Side-chain replacements in a minibinder against aspartate kinase

The starting design is a 67-residue minibinder that lays two helices across strands and loops of an aspartate kinase from Candidatus Marinimicrobia.

Starting binder: SSELSGQLFEVRQEADSALEKAGGEPKDEQFYDALDKFVQEYNKVSGDERLEAIEAFREKLEEIASQ

Target, possibly one domain of the enzyme: MKERVGGILIEEELMFILLLSGRDEPDWAGAILSKFAAQGLGVNFISETPDANGGANMSVAVKLEDEYSLQAALDEIQELYGNIIIRKIHPTCLITVYGPHFKERQGLAARAFRTLGLHGINILGISTSISSITCVLHQNQLANAQAALREVFELP

The two are predicted to dock like this:
């Protein structure tokens, strides 16, 4: 039985940036995001997690409209955190499912992620909220991901 | 466009905040009706026209949060 949702939003042609082995300090995420903001770069996705060595990893998706502004921000980040490893993945996309029940429906996000996995779709990043779930994907998997999610969700 | 960049992420955060402030029915229903309309309008257009859909949704979120 399919779950009813409010719809799907798609953002395409994104650069997904991995900022690896950063410092686990209270303000490092803010410092990073300030460098993006200083260059006028809007952030489409953010996730942060501790790493295995006492540091932290952050991932960020941005719309690539100005390569020079992006590179300037990344250069400043590299100078600030000399040991950080920066990886870029492009083109990527975000697929967001908006639903009234993610807060109240245990396991709904897990069903969505499991279905994507069963269709061989590699999820690069995950974010969940009260009203939505967002997956970062390689853009060449977007059509397959949409089809897979329609097996789980009834769209309006 | 550079004006659209990042605004969808920001409006998602604003929507979560509005939903937390709304509480039970009927505010929850108003929120999801507004969200459904936003998704439909956003998907009907492209480029900078999506900024209008985002701003209309923001206005609705403010109305819901202030009730």
């Amino acid at each position: 039985m399919k779950e009813r949702v409010g719809g799907i939003l798609i953002e395409e042609e994104l650069m997904f940036i991995l900022l690896l082995s950063g410092r686990d300090e209270p303000d490092w995420a803010g410092a990073i995001l300030s460098k993006f903001a200083a260059q006028g770069l809007g952030v489409n996705f953010i996730s942060e997690t501790p790493d295995a060595n006492g540091g932290a990893n952050m991932s960020v998706a941005v719309k690539l409209e100005d390569e020079y502004s992006l590179q300037a921000a990344l250069d400043e980040i590299q100078e600030l955190y000399g040991n950080i490893i920066i990886r870029k993945i492009h083109p990527t996309c975000l697929i967001t499912v908006y639903g009234p029940h993610f807060k109240e429906r245990q396991g709904l996000a897990a069903r969505a992620f499991r279905t994507l996995g069963l269709h061989g779709i590699n999820i690069l990043g995950i974010s969940t909220s009260i009203s939505s779930i967002t997956c970062v994907l390689h853009q060449n998997q977007l059509a397959n991901a949409q089809a897979a999610l329609r097996e789980v969700f009834e769209l309006p | 466009s550079s004006e659209l960049s990042g605004q969808l992420f920001e409006v998602r955060q604003e929507a979560d905040s509005a939903l937390e402030k709304a509480g039970g029915e009927p505010k929850d229903e108003q929120f999801y009706d507004a969200l459904d309309k936003f998704v439909q309008e956003y998907n009907k257009v492209s480029g900078d026209e999506r900024l209008e859909a985002i701003e209309a949704f923001r206005e609705k979120l403010e109305e819901i949060a202030s009730q």

On binder helix 1, Leu8 rests against target Leu9 and Glu11, Phe9 against target Asn44, Phe45 and Ile46, and Leu19 against target Ile130. Binder Arg12 forms a salt bridge with target Glu11, and binder Asp16 hydrogen-bonds to target Ser129 and Ser131. Helix 2 covers target Leu9 and Tyr98 with largely hydrophobic side chains.

All structures and binding outcomes here are computed, and none has been tested by experiment. Each round makes replacements in the reference, meaning the best design so far.

Round 1. Does Arg12Trp weaken or strengthen the binder's association with the target? Prediction: it weakens it. In the reference, binder Arg12 pairs with target Glu11, hydrogen-bonds to the backbone of target Asn44 and lies against target Tyr98. With tryptophan, the binder has no reliable placement. A plausible reading is that a broad, rigid ring fits poorly where a slender, flexible chain lies. Arg12 stays.

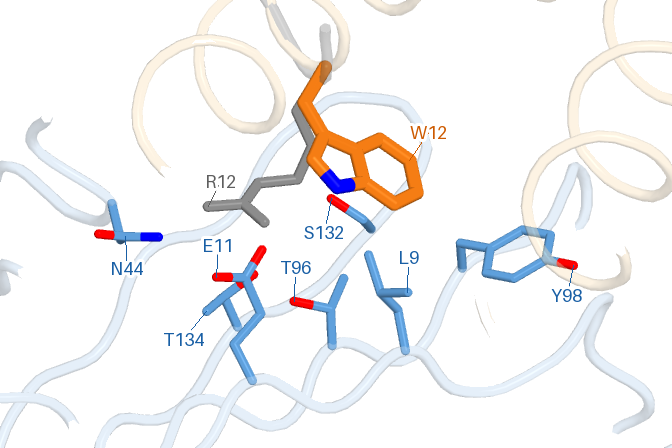
Arg12Trp, with the old side chain in gray, the new one in orange, and target residues including Glu11, Asn44 and Tyr98 in blue. Here and below, any dashes link polar atoms that lie close in one sampled model; a bond that most other predictions lack is treated as absent in the text.

Round 2. Would you keep or drop the variant with Ser5Ala and Leu35Glu? Prediction: either way, as binding hardly shifts. Binder Ala5, in the opening loop, settles against target Gly42. On helix 2, Glu35 keeps leucine's contact with target Tyr98 and adds target Gly6 and Gly99. Elsewhere, binder Arg12 loses its salt bridge but bonds to target Thr134, and binder Phe9 loses some packing. Gains and losses may cancel, and the reference stands.

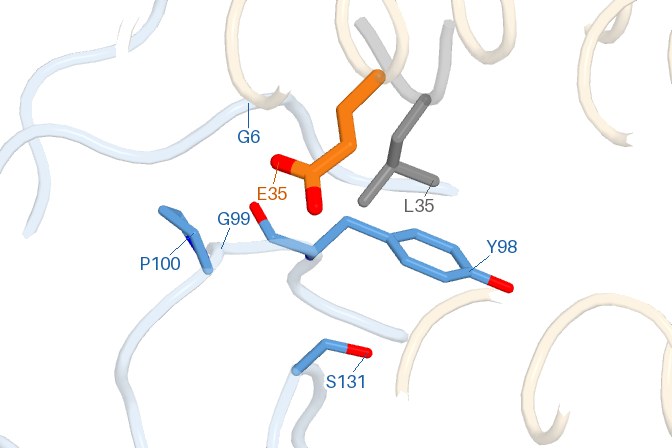
Leu35Glu beside target Gly6, Tyr98 and Gly99.

Round 3. True or false: Leu8Tyr would outperform the reference in binding the target. Prediction: false, it would fall far short. Binder Leu8 sits on helix 1 against Leu9 and Glu11 of a target strand, and the variant finds no dependable bound arrangement. Tyrosine's longer, polar-tipped ring probably overfills this spot. Leu8 is retained.

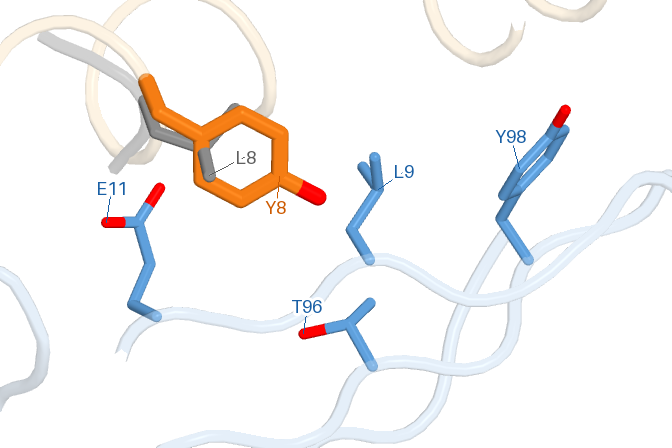
Leu8Tyr with target Leu9, Glu11, Thr96 and Tyr98.

Round 4. Does Ser2Arg loosen or tighten the association? Prediction: it does neither to any clear degree. Binder Ser2 makes a backbone hydrogen bond with target Glu65, whereas arginine forms a salt bridge with target Asp66. Trading one polar contact for another in a loop may bring little net benefit, and the replacement is not carried forward.

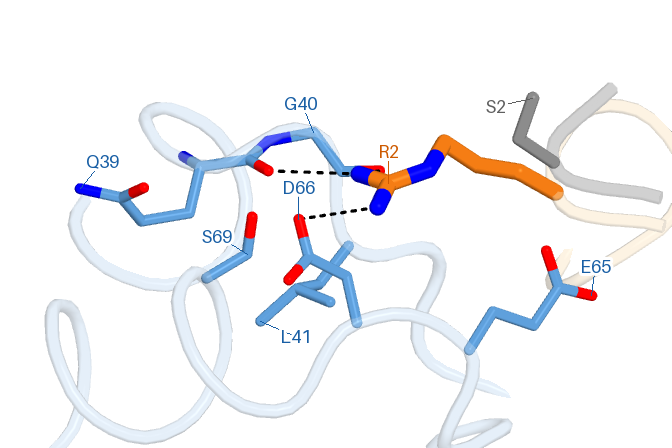
Ser2Arg near target Glu65 and Asp66.

Round 5. Would you keep or drop Ser1Asn together with Val39Leu? Prediction: drop the pair; binding suffers. Binder Ser1 only grazes target Glu65, while Val39 on helix 2 nestles among target Gly7, Leu9 and Tyr98. The variant's position on the target is uncertain. Leucine's extra length could crowd the helix against the strands, but neither replacement is tested alone.

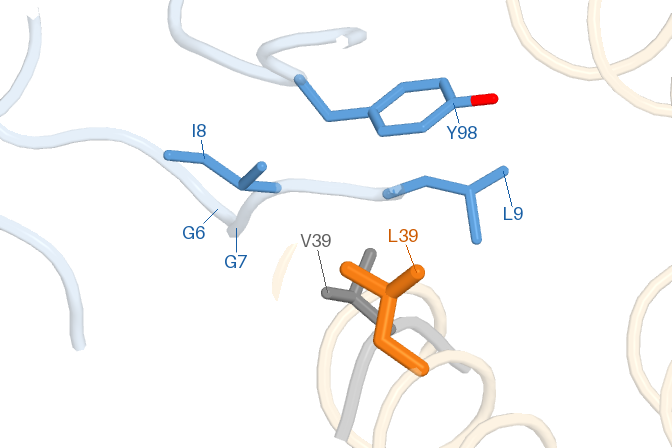
Val39Leu among target Gly7, Leu9 and Tyr98.

Round 6. True or false: Glu3Arg with Asp36Phe would bind better than the reference. Prediction: true, it would. Binder loop position 3 has no lasting target contact before or after. On helix 2, Asp36 merely brushes target Gly6, while Phe36 lies against target Val5 and Gly6. Glycine leaves backbone exposed for a flat ring to cover, which may explain the gain, though the charge reversal at position 3 could contribute. Both replacements enter the reference.

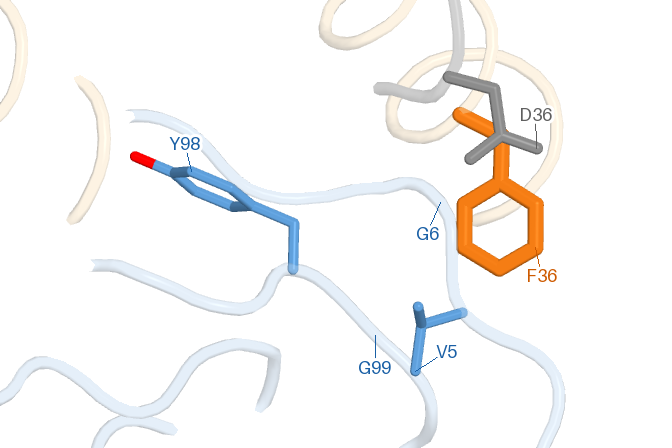
Asp36Phe beside target Val5, Gly6, Tyr98 and Gly99.

Round 7. Do Gly6Tyr and Tyr32Gln together weaken or strengthen the association? Prediction: they weaken it greatly. In the reference, the binder's own Gly6 sits in a loop just within reach of target Gly42, Val43 and Asn44, and Tyr32 on helix 2 leans on target His101. No trustworthy complex emerges for the variant. Crowding at position 6 is one possible cause, inseparable here from the loss of the ring at 32. Neither is kept.

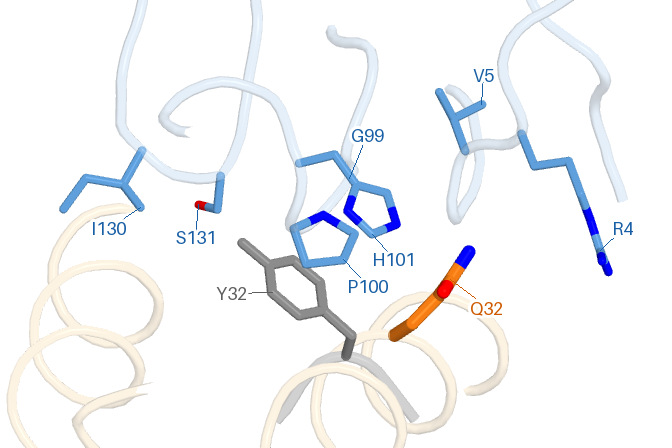
Tyr32Gln near target Pro100, His101 and Ile130.

Round 8. Would you keep or drop Gly6Leu combined with Arg12Tyr? Prediction: drop them; binding suffers badly. Leucine adds bulk where binder Gly6 skims target residues 42 to 44, and tyrosine puts a stiff ring where binder Arg12 reaches target Glu11, Asn44 and Tyr98. The binder can no longer be placed with assurance. Either change might obstruct the fit.

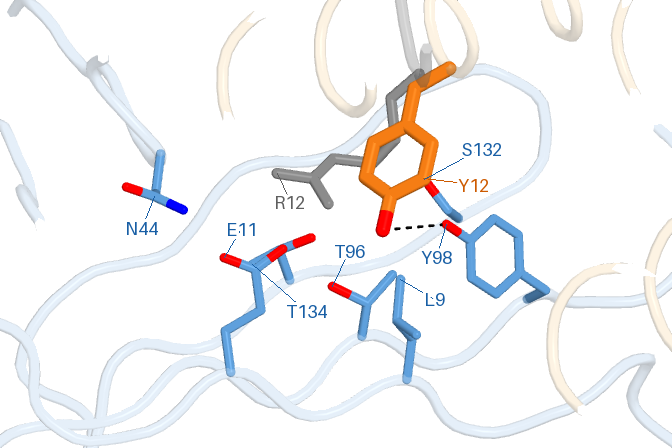
Arg12Tyr with target Glu11, Asn44 and Tyr98.

Round 9. True or false: Gln40Leu would outperform the reference. Prediction: false, it would underperform. Binder Gln40, on helix 2, has only a glancing contact with target Pro156, and leucine holds no stable contact at all. So small a change does not explain the loss well, although a polar side chain may suit this edge of the interface better. Gln40 stays.

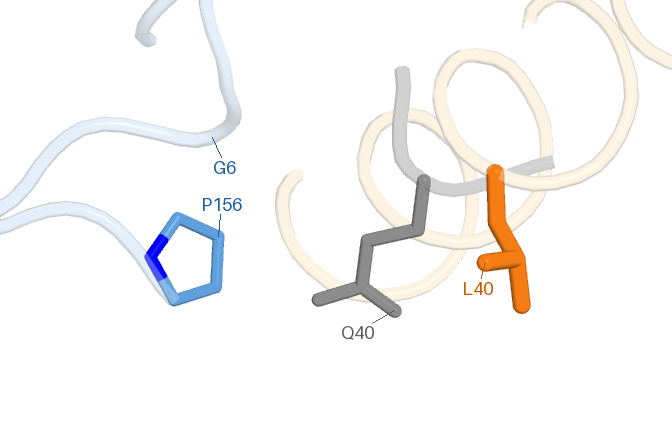
Gln40Leu near target Gly6 and Pro156.

Round 10. Does Ser1Thr with Phe9Tyr weaken or strengthen binding? Prediction: it stays about level. Binder residue 1 still just brushes target Glu65. On helix 1, Tyr9 keeps phenylalanine's contacts with target Asn44 and Ile46 but not Phe45, and binder Arg12 loses its salt bridge. A similar aromatic ring appears tolerable against this strand. The reference is unchanged.

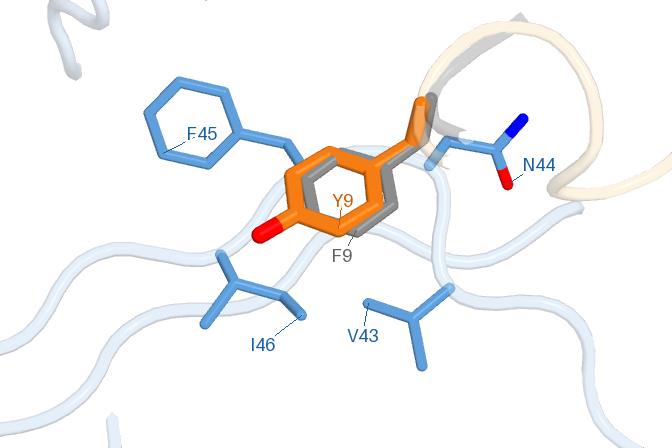
Phe9Tyr beside target Asn44, Phe45 and Ile46.

Round 11. Would you keep or drop Glu10Ala with Asn43Gln? Prediction: keep them; binding improves. Binder position 10, on helix 1, makes no persistent target contact either way. On helix 2, Gln43 preserves asparagine's hydrogen bond to the backbone of target Ile8, and its longer chain also meets target Leu9. Binder Tyr32 gains hydrogen bonds to the backbone of target His101 and Ile130, while binder Arg12 gives up its bonds to target Glu11 and Asn44 and lies against Thr96. The credit cannot be divided, and both replacements go forward.

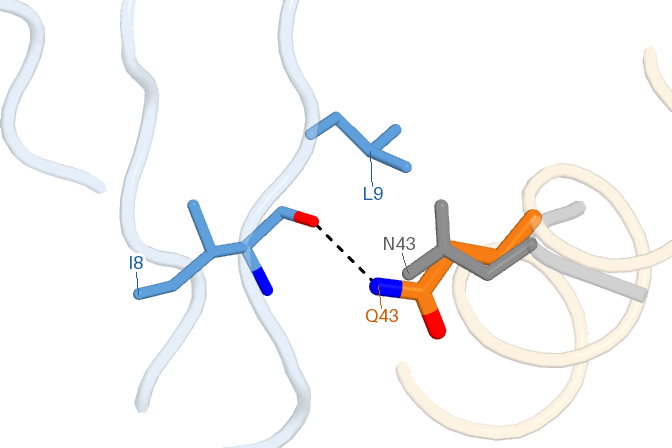
Asn43Gln beside target Ile8 and Leu9.

Round 12. True or false: Arg12Val with Leu19Tyr would beat the reference in binding. Prediction: false, it would do far worse. Binder Arg12 now rests on and hydrogen-bonds to target Thr96 and Tyr98, while Leu19, farther along helix 1, touches target Ile130. The variant has no convincing bound position. Valine may be too short to reach the strands, or tyrosine too large beside the loop. Both are discarded.

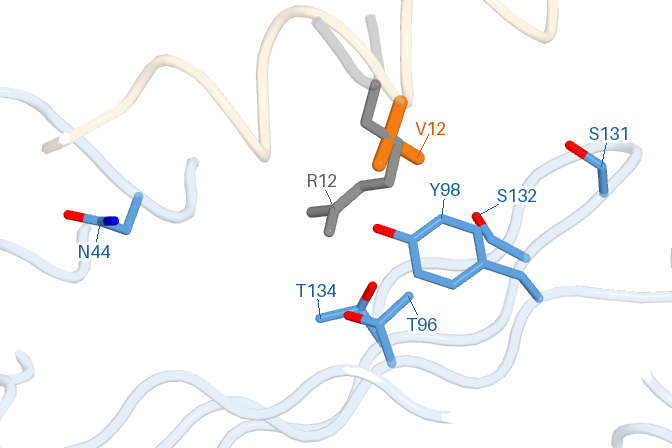
Arg12Val near target Thr96, Tyr98 and Thr134.

Round 13. Does Leu19Ile weaken or strengthen the association? Prediction: it strengthens it. Both side chains sit against target Ile130, and on the other helix binder Gln40 gains a hydrogen bond to the backbone of target Gly6. Isoleucine is the same size as leucine but branches closer to the backbone, which might seat the binder better; the local contacts alone do not show why. Ile19 joins the reference.

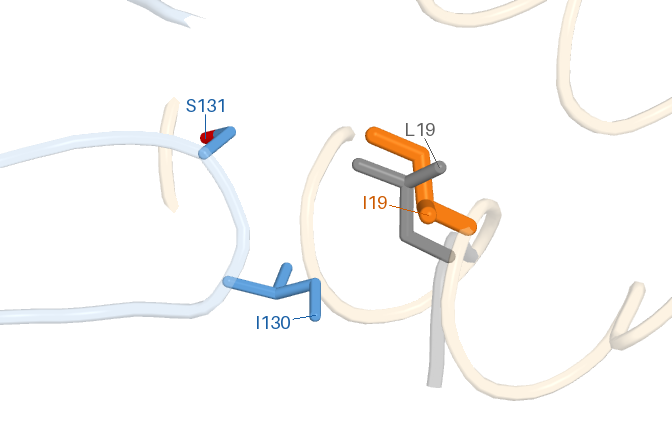
Leu19Ile beside target Ile130 and Ser131.

Round 14. Would you keep or drop Phe36Tyr? Prediction: drop it; binding suffers greatly. Binder Phe36 now spans target Gly6, Tyr98, Gly99 and Pro100. Tyrosine hydrogen-bonds to the backbone of target Gly99 but loses contact with Tyr98 and Pro100. The only chemical difference is a hydroxyl, so accommodating that polar group probably costs more in packing than the new bond repays.

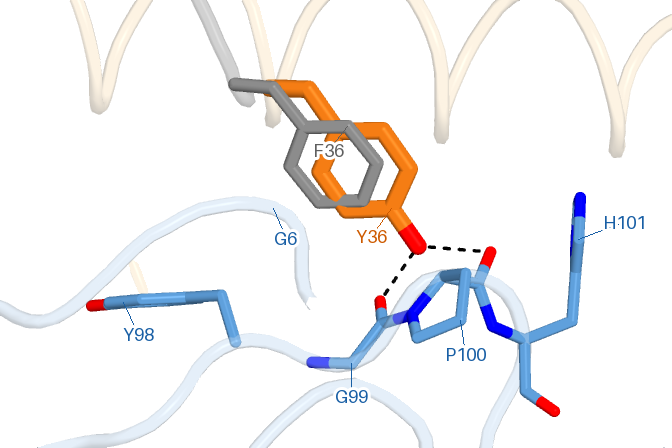
Phe36Tyr among target Gly6, Tyr98, Gly99 and Pro100.

Round 15. True or false: Ile19Phe with Gln43Phe would outperform the reference. Prediction: false, it would trail by a wide margin. Binder Ile19 rests on target Ile130, and binder Gln43 bonds to the backbone of target Ile8 while touching Leu9. With both replaced, the model cannot settle on a complex. The rings may be too bulky at either site or both, and the reference stands.

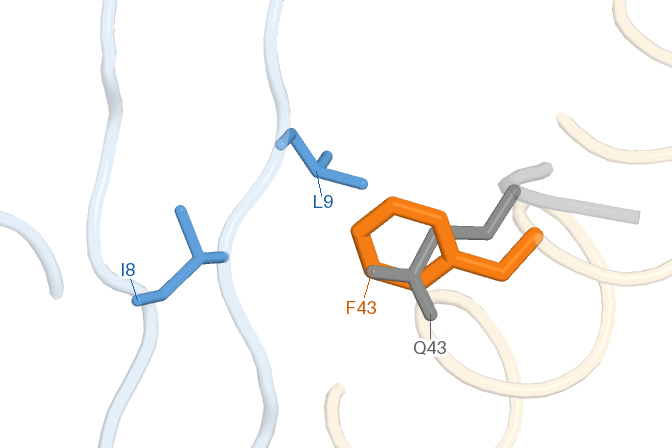
Gln43Phe beside target Ile8 and Leu9.

Round 16. Does Arg12Met loosen or tighten the binder's hold? Prediction: neither, it is about the same. Methionine stays against target Tyr98 but lacks arginine's hydrogen bond to it and its contact with target Thr96. The binder's opening loop also rearranges its hydrogen bonds. This suggests that a long, flexible chain matters more at position 12 than a positive charge. The reference keeps Arg12.

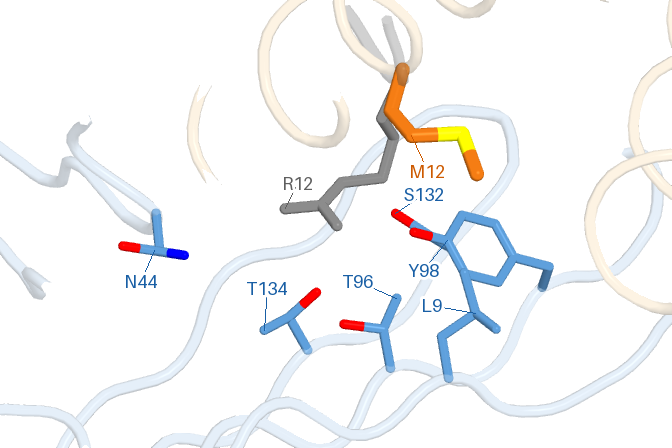
Arg12Met near target Thr96, Tyr98 and Thr134.

Round 17. Would you keep or drop Tyr32Thr with Gln43Ala? Prediction: either way; binding is little changed. Binder Tyr32 touches target Pro100, His101 and Ser131 and bonds to nearby target backbone, whereas threonine scarcely reaches Pro100. Binder Ala43 loses the bond to target Ile8 and only skims Leu9. The contacts do not explain the tie, which suggests that these side chains contribute less than they appear to. The reference is retained.

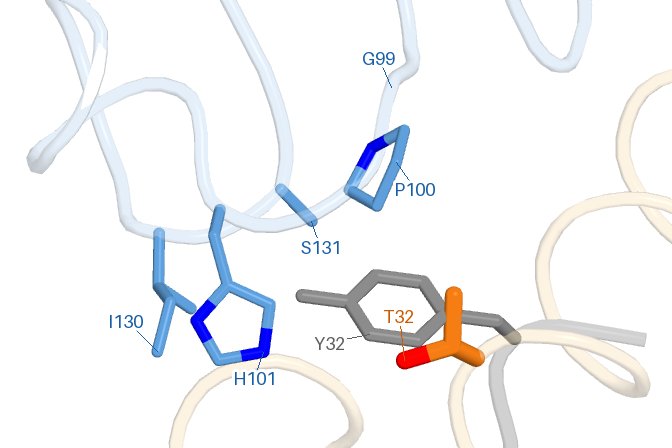
Tyr32Thr with target Pro100, His101, Ile130 and Ser131.

Round 18. True or false: Asp28Glu would bind better than the reference. Prediction: true, it would. On helix 2, binder Asp28 hardly reaches His101 in a target loop, while glutamate lies against it. The charge is unchanged, so the likely benefit is the reach of an extra methylene group. Glu28 is carried forward.

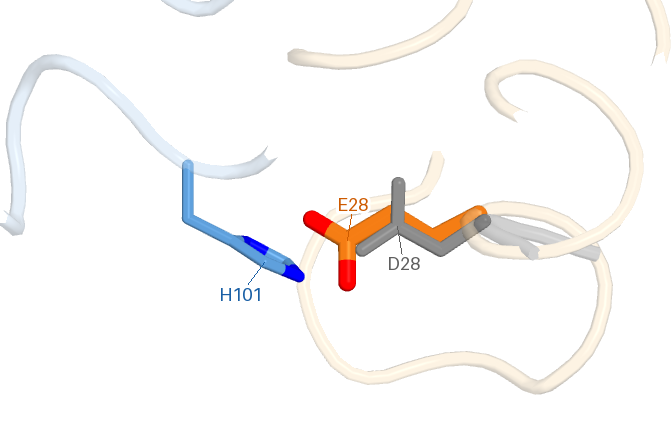
Asp28Glu beside target His101.

Round 19. Does Gln43Phe on its own weaken or strengthen the association? Prediction: it weakens it. Glutamine's bond to the backbone of target Ile8 and its contact with Leu9 give way to faint contacts with target Ile8 and Ile10. Binder Ser2 gains hydrogen bonds, but binder Glu28 leaves target His101 and binder Phe9 leaves target Phe45. Since alanine is tolerated at 43 in round 17, the ring's bulk is a likelier cause than the missing bond. Gln43 stays.

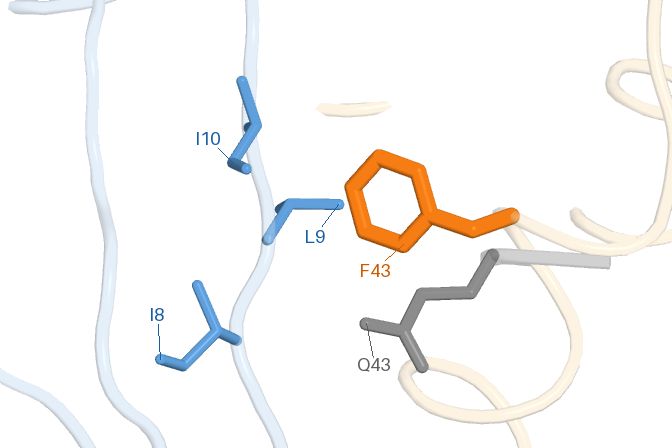
Gln43Phe near target Ile8, Leu9 and Ile10.

The best design overall is the reference from round 18, carrying Glu3Arg, Glu10Ala, Leu19Ile, Asp28Glu, Asp36Phe and Asn43Gln. It is predicted to bind far better than the start, and its interface is modelled with confidence.

Final binder: SSRLSGQLFAVRQEADSAIEKAGGEPKEEQFYDALFKFVQEYQKVSGDERLEAIEAFREKLEEIASQ

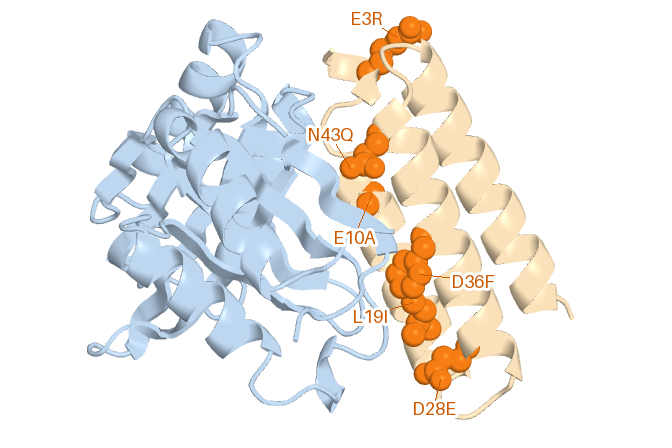
The whole final complex, with the target in pale blue, the binder in pale orange and the side chains that differ from the start as orange spheres.

What does this target want from a binder?

On binder helix 1, the predictions favor leucine at 8 against target Leu9 and Glu11, and a long, flexible arginine or methionine at 12 over target Tyr98. At 19 they prefer isoleucine to leucine against target Ile130. Phenylalanine at 9 covers target Asn44 to Ile46, with tyrosine apparently acceptable. Binder Asp16 bonds to target Ser129 and Ser131, though no round tests its importance.

On binder helix 2, they favor phenylalanine at 36 over target Gly6, Tyr98, Gly99 and Pro100, and glutamate at 28 to reach target His101. Binder Leu35, Val39 and Tyr42 complete the cover over target Leu9 and Tyr98. Glutamines at 40 and 43 bond to target backbone, although Gln43 and Tyr32 can be shortened together at little predicted cost.

The predictions disfavor tyrosine at binder positions 8 and 36, tryptophan at 12, leucine at 40 and phenylalanine at 43. With less certainty, because they appear only in pairs, they also disfavor bulky residues at 6, valine or tyrosine at 12, aromatic rings at 19 and leucine at 39. Where the binder already meets the target, modest adjustments of reach and shape tend to fare better in the models than added bulk.